The surface around the active site of archaeal thioredoxin poses a mixed chemical problem. An exposed tryptophan, prolines and stretches of open backbone lie between charged arginines, so a partner must cover nonpolar surface while compensating any polar groups it takes out of water. The binder here is a nanobody. Everything said below about its structure and binding comes from computational prediction, not measurement.

Target sequence: MLIGWGRSSVLGGILGKVVDTGDTDFELTTKSDEWVLADFWAPWCGPCRMVAPVLSQIAEEREITIAKVNTDVNPLTSGRFSIRGIPALILFRDGEVVDRMTGAMPKQSMDSWLDKHMS

Starting nanobody: QVQLVESGGGLVQAGGSLRLSCAASGFTFSTVPMAWFRRAPGKEREFVAAIDLRDDETFYTDSVKGRFTISRDHAKNTVSLQMNSLRPEDTAVYYCAAGVVNSNGGIEVKYWGQGTRVTVSA

The predicted pose of the binder on its target:
């Protein structure tokens, strides 16, 4: 048992997580937590690959679900949100869109953007 | 004006090979990512292969890895898809596509060819 670690002391708070989602379950995913950040991406997208580790780090640091949508295999979800360029990031609160951005950005910029809404 | 024209489709027996080619006018392939997509009867268009503008890095959907090879010829401004060990499930219309980098840094697949039909008989 790893008693000295901070995970057992996180009362009422759950560190974030990264999940795959798409045409079968996207709406339920956006409603499953207070804060959900949808990441629309594709394997061939270089900027998407640069953003992925930043989003993983954000999930470790915040009570937020990173919901990854592969646009190559989820055309209905991508179409619903009119995804034109990737990476596209859409922030949800309680299942409602709060803000969105397109393109890669460094972690400091992404933290500032999230702080504007999650403060 | 950007125009993409595919060629090389046809009928082939399972286990056979085809080489698709895509010629572009109105821009240089070396400045944008290029991709092949396909649409099987009754299905949505799906990604097959891409070649990135930096260092010609290539990407493939799992079902074609080891069988298909994307390449580009910078001198001829063409992109090719070598398709080996073809299977009936590879039957589709194959589309050449070009990405653009939007002002916000995102990549959008904006230009599509008309498609070339590939039929793989059992």

Residues are numbered sequentially along each chain, not by an antibody convention. Each trial makes one substitution in the parent sequence, the best design so far, and the parent changes only when a variant surpasses it.

## Trial 1: G105V

Gly105, in the binder's CDR3 loop, grazes target Pro47 and Gly103. After G105V, the binder is predicted to hold the target more loosely than the parent sequence does. The variant cannot be placed reliably, so its contacts are unknown; a branched side chain may crowd the loop or restrict its turn.

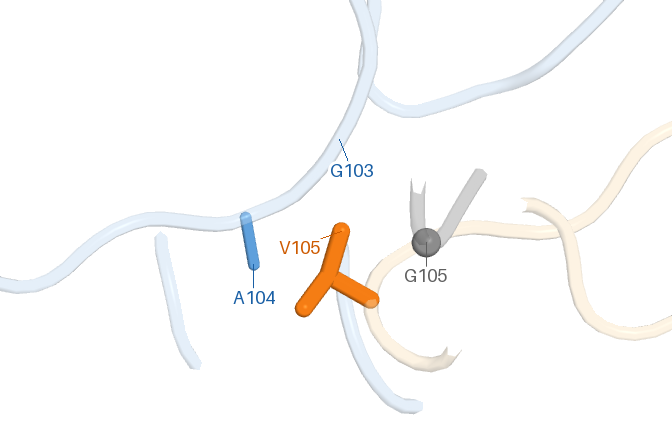
G105V near target Gly103 and Ala104, with the old side chain in gray, the new one in orange and target residues in blue. Dashes in these pictures mark polar contacts in a single prediction; some don't hold up in repeat predictions, and the text doesn't count them.

## Trial 2: G106P

The next CDR3 residue, Gly106, lightly brushes target Ile86, Thr102 and Gly103. When G106P is introduced, predicted binding declines sharply. No dependable model of the complex emerges. Proline restricts the backbone and removes its amide hydrogen, either of which could disfavor the bound loop shape.

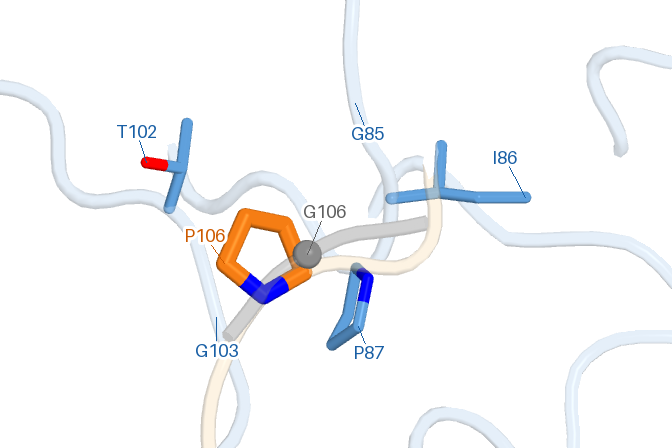
G106P beside target Ile86, Thr102 and Gly103.

## Trial 3: F59D

Phe59 in CDR2 rests against target Trp44 and Arg49. Computed binding after F59D is greatly reduced, and the binder's placement becomes uncertain. Although aspartate could in principle pair with the arginine, a charge beside the tryptophan ring probably costs too much in lost hydration.

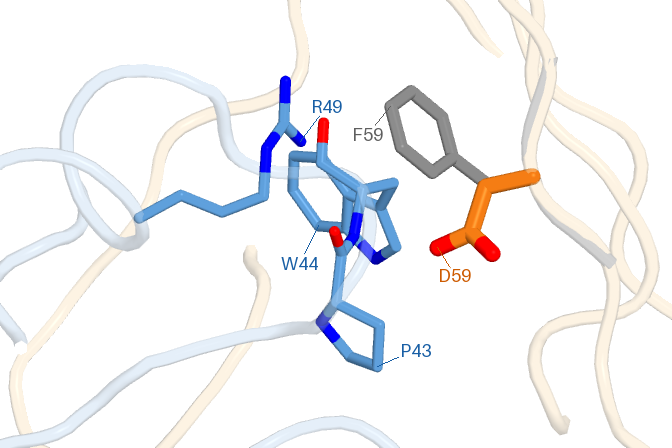
F59D, laid onto the earlier design's pose, with target Pro43, Trp44 and Arg49.

## Trial 4: G106S

Binder Gly106 has no side chain and only skims target Ile86, Thr102 and Gly103. G106S is expected to improve binding, and the variant becomes the parent sequence. Serine sits against target Gly85 and Ile86, plausibly filling a small gap and limiting the loop's flexibility without proline's strict geometry.

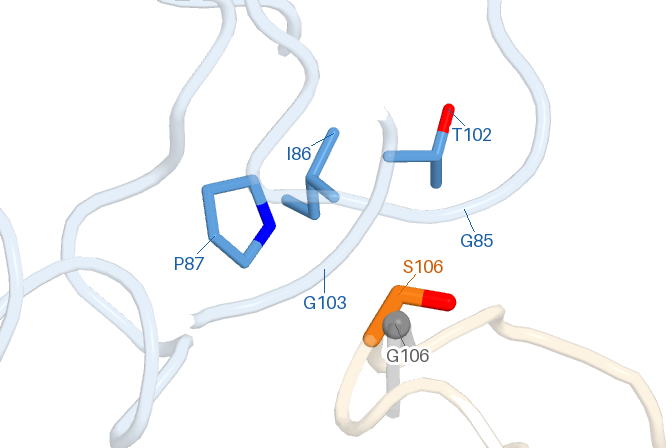
G106S beside target Gly85, Ile86 and Thr102.

## Trial 5: V109F

Val109 in CDR3 contacts target Trp44. After V109F, the modelled binder holds on far more tightly, and the substitution is carried forward. Phenylalanine meets the same tryptophan, while binder Asn104 gains contact with target Gly103 and hydrogen bonds to the backbone of target Thr102 and Ala104. The broad ring probably covers the indole better and seats the rest of the loop.

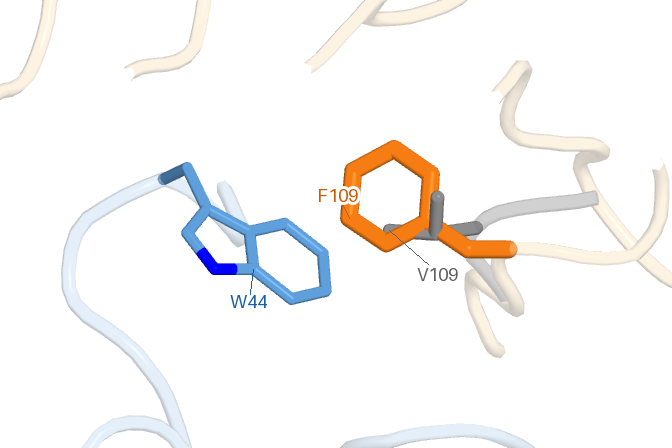
V109F beside target Trp44.

## Trial 6: S106P

In the parent sequence, now G106S/V109F, Ser106 lies against target Gly85 and Ile86. When S106P is introduced, predicted binding falls steeply. Proline touches target Gly85, Thr102 and Gly103 but leaves Ile86, and binder Asn104 loses its Thr102 hydrogen bond and Gly103 contact. The ring appears to distort the loop.

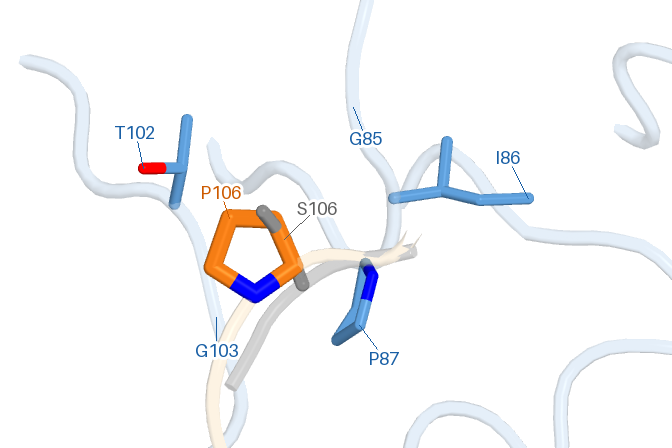
S106P with target Gly85, Ile86, Thr102 and Gly103.

## Trial 7: S106G

This reversion removes the CDR3 side chain at target Gly85 and Ile86. S106G is expected to weaken binding greatly. Glycine makes only glancing contacts, and binder Asn104 loses its hold on target Thr102, Gly103 and Ala104. The interactions that arrive with Phe109 thus seem to need support from position 106.

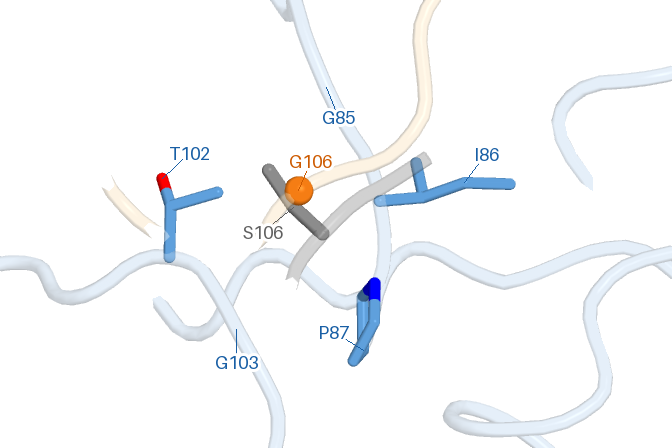
S106G with target Gly85, Ile86, Thr102 and Gly103.

## Trial 8: S106W

Tryptophan replaces binder Ser106, next to target Gly85 and Ile86. After S106W, the predicted hold is looser than the parent's. The new residue reaches target Gly85, Thr102 and Gly103 but not Ile86. Binder Asn104 loses its Thr102 hydrogen bond and Gly103 contact, and binder Glu108 leaves Gly85, suggesting that the indole displaces its neighbors.

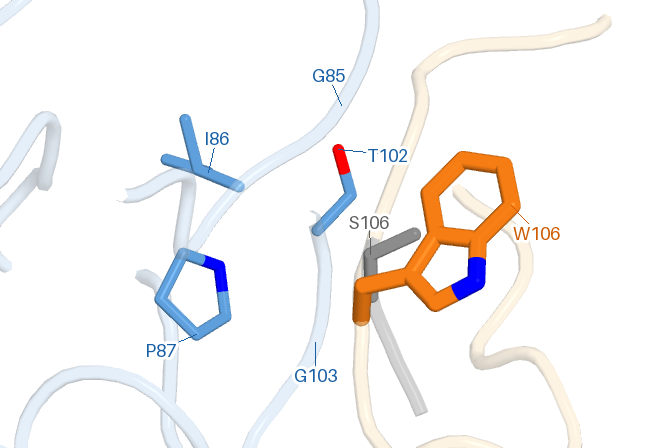
S106W among target Gly85, Ile86, Thr102 and Gly103.

## Trial 9: F59M

Binder Phe59 now lies against target Pro43 and Trp44. When F59M is introduced, computed binding declines severely. Methionine keeps both partners, although binder Asn104 slips off target Gly103. A flexible chain may fit here less well than a flat ring, but the contacts do not explain so large a loss.

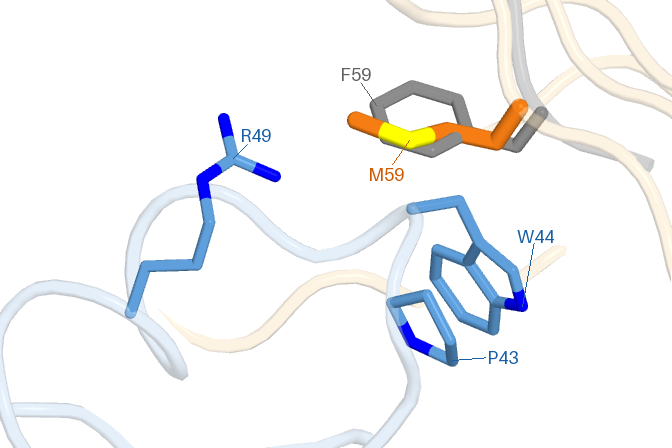
F59M near target Pro43, Trp44 and Arg49.

## Trial 10: F109I

Phe109 in CDR3 leans on target Trp44. Predicted binding after F109I is reduced. Isoleucine still touches the tryptophan, joined by binder Pro33, but binder Asn104 loses its contact with target Gly103 and its backbone hydrogen bond with target Ala104. Like valine, isoleucine seems to lack the shape that seats the loop.

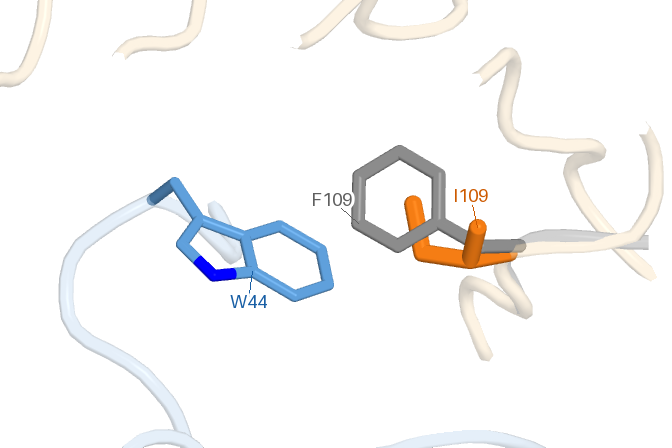
F109I beside target Trp44.

## Trial 11: I107L

Ile107 in CDR3 contacts target Trp44 and Pro47 and forms a backbone-to-backbone hydrogen bond with target Ile86. I107L is expected to leave binding much as it is, so the parent stays. Leucine preserves these interactions and adds target Cys45, while binder Asn104 leaves target Gly103. Either isomer apparently suits this nonpolar patch.

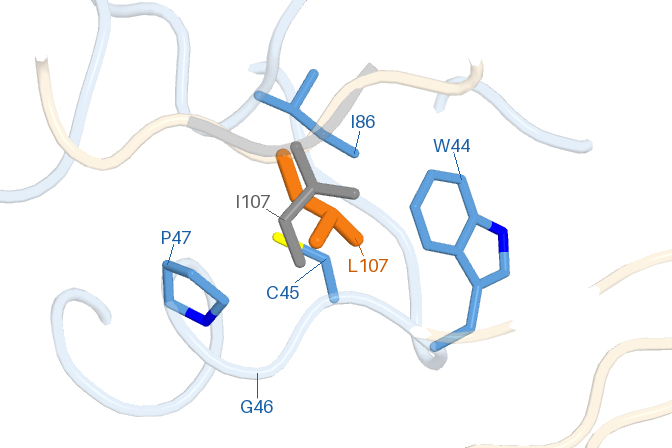
I107L with target Trp44, Cys45, Pro47 and Ile86.

## Trial 12: E57Y

Glu57 in CDR2 forms a salt bridge with target Arg49 in the starting design, but only just reaches it in the parent sequence. After E57Y, the binder is predicted to hold on far more loosely. Tyrosine finds no lasting partner, and binder Asn104 loses contact with target Gly103. Lost charge attraction, which acts even without close contact, is a plausible cause.

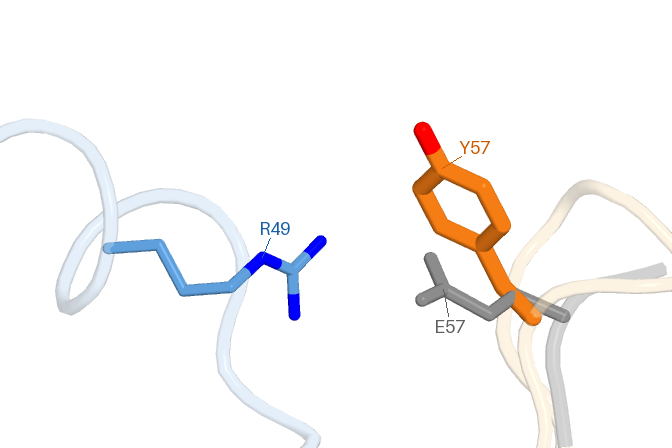
E57Y near target Arg49.

## Trial 13: F29S

Phe29 in CDR1 makes no persistent contact with the target. When F29S is introduced, predicted binding improves, and the variant becomes the parent sequence. Serine makes no persistent contact either, so the interface offers no explanation; an indirect effect on loop conformation is possible.

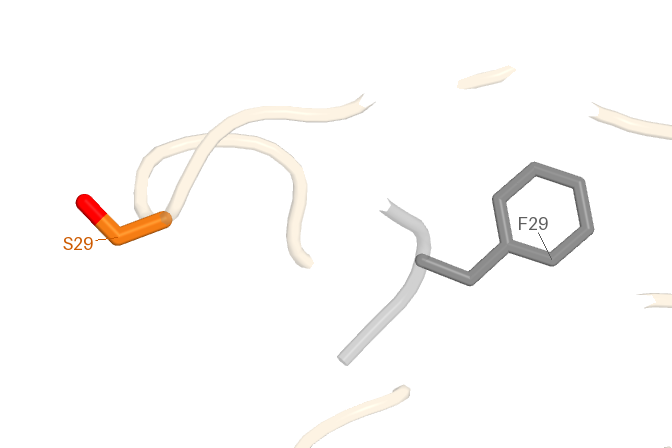
F29S, with the old binder laid onto the new pose and no target residue close enough to draw.

## Trial 14: S106Y

Binder Ser106 still adjoins target Gly85 and Ile86. Computed binding after S106Y is essentially unchanged, and serine is retained. Tyrosine keeps both contacts, adds target Thr102 and hydrogen bonds to the Gly85 backbone, perhaps offsetting the bond that binder Asn104 loses to Thr102. Size alone therefore seems not to explain the tryptophan result.

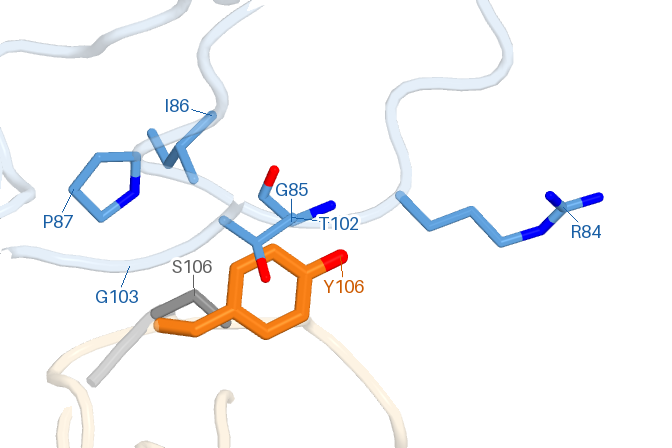
S106Y with target Arg84, Gly85, Ile86 and Thr102.

## Trial 15: F59G

This substitution deletes the CDR2 ring that meets target Pro43 and Trp44. After F59G, the modelled binder holds on about as tightly as the parent, which is kept. Glycine merely skims target Pro43, Trp44 and Asp72. Binder Pro33 and Asp52 now touch Trp44, and Asp52 forms a salt bridge with target Arg49. In the binder's framework, Glu44 leaves target Pro75 and Leu76, and Phe47 leaves Trp44. Emptying the position may permit a compensating shift that aspartate and methionine do not.

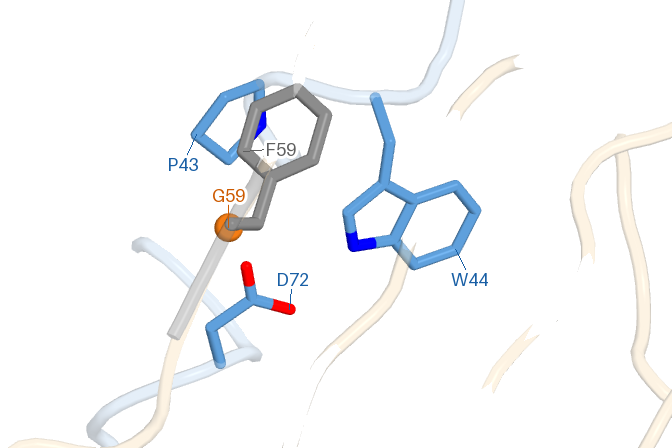
F59G, with the old binder laid onto the new pose, near target Pro43, Trp44 and Asp72.

## Trial 16: I107V

Binder Ile107 now touches target Trp44, Cys45 and Pro47 and retains its backbone bond to Ile86. I107V is expected to leave binding about the same and is not adopted. Valine preserves all these interactions, suggesting that isoleucine's extra carbon contributes little.

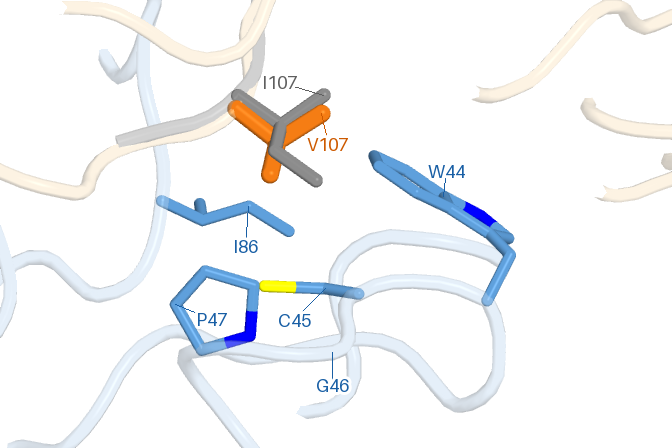
I107V with target Trp44, Cys45, Pro47 and Ile86.

## Trial 17: E108Y

Glu108 in CDR3 lies along target Arg84 and Gly85, forming a salt bridge with the arginine. After E108Y, the predicted hold is looser than the parent's. Tyrosine touches Arg84 and hydrogen bonds to it but leaves Gly85, while binder Glu44 loses target Leu76. A neutral hydrogen bond probably cannot replace the charge pair.

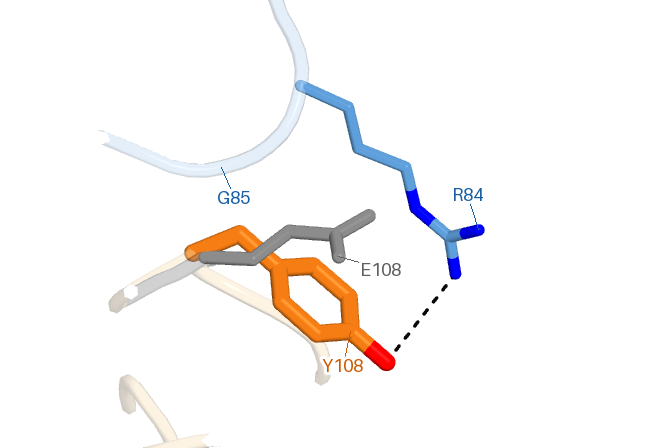
E108Y beside target Arg84 and Gly85.

## What the target asks of a binder

The best design overall is F29S/G106S/V109F, predicted to bind far better than the starting nanobody.

Its sequence: QVQLVESGGGLVQAGGSLRLSCAASGFTSSTVPMAWFRRAPGKEREFVAAIDLRDDETFYTDSVKGRFTISRDHAKNTVSLQMNSLRPEDTAVYYCAAGVVNSNGSIEFKYWGQGTRVTVSA

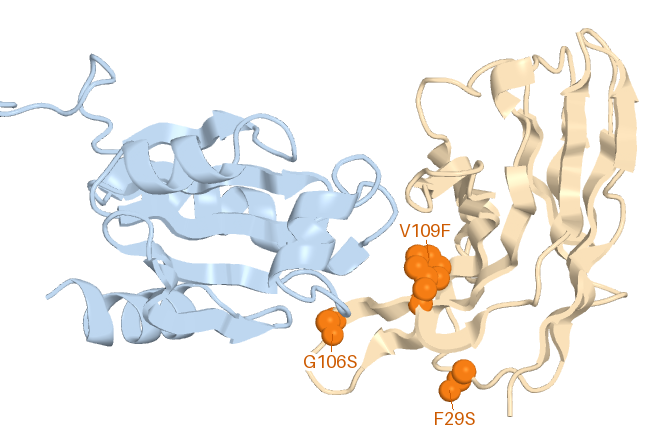
The whole complex, with the target pale blue, the binder pale orange and the F29S/G106S/V109F side chains as orange spheres.

The predictions favor a nonpolar surround for target Trp44, supplied by binder Phe47, Ala50, Phe59, Ile107 and Phe109. Position 109 does best with an aromatic ring, whereas 107 accepts isoleucine, leucine or valine. At 59, phenylalanine is matched only by glycine, with a rearranged interface.

They also favor a CDR3 that hydrogen bonds to the target's exposed backbone through Asn104 and Ile107, with serine or tyrosine at 106 lying against target Gly85 and Ile86. Glutamates at binder positions 57 and 108 complement target Arg49 and Arg84, and serine is preferred to phenylalanine at binder position 29 for reasons that remain unclear.

In the binder, the predictions argue against valine at 105; proline, glycine or tryptophan at 106; valine or isoleucine at 109; aspartate or methionine at 59; and tyrosine in place of either arginine-facing glutamate.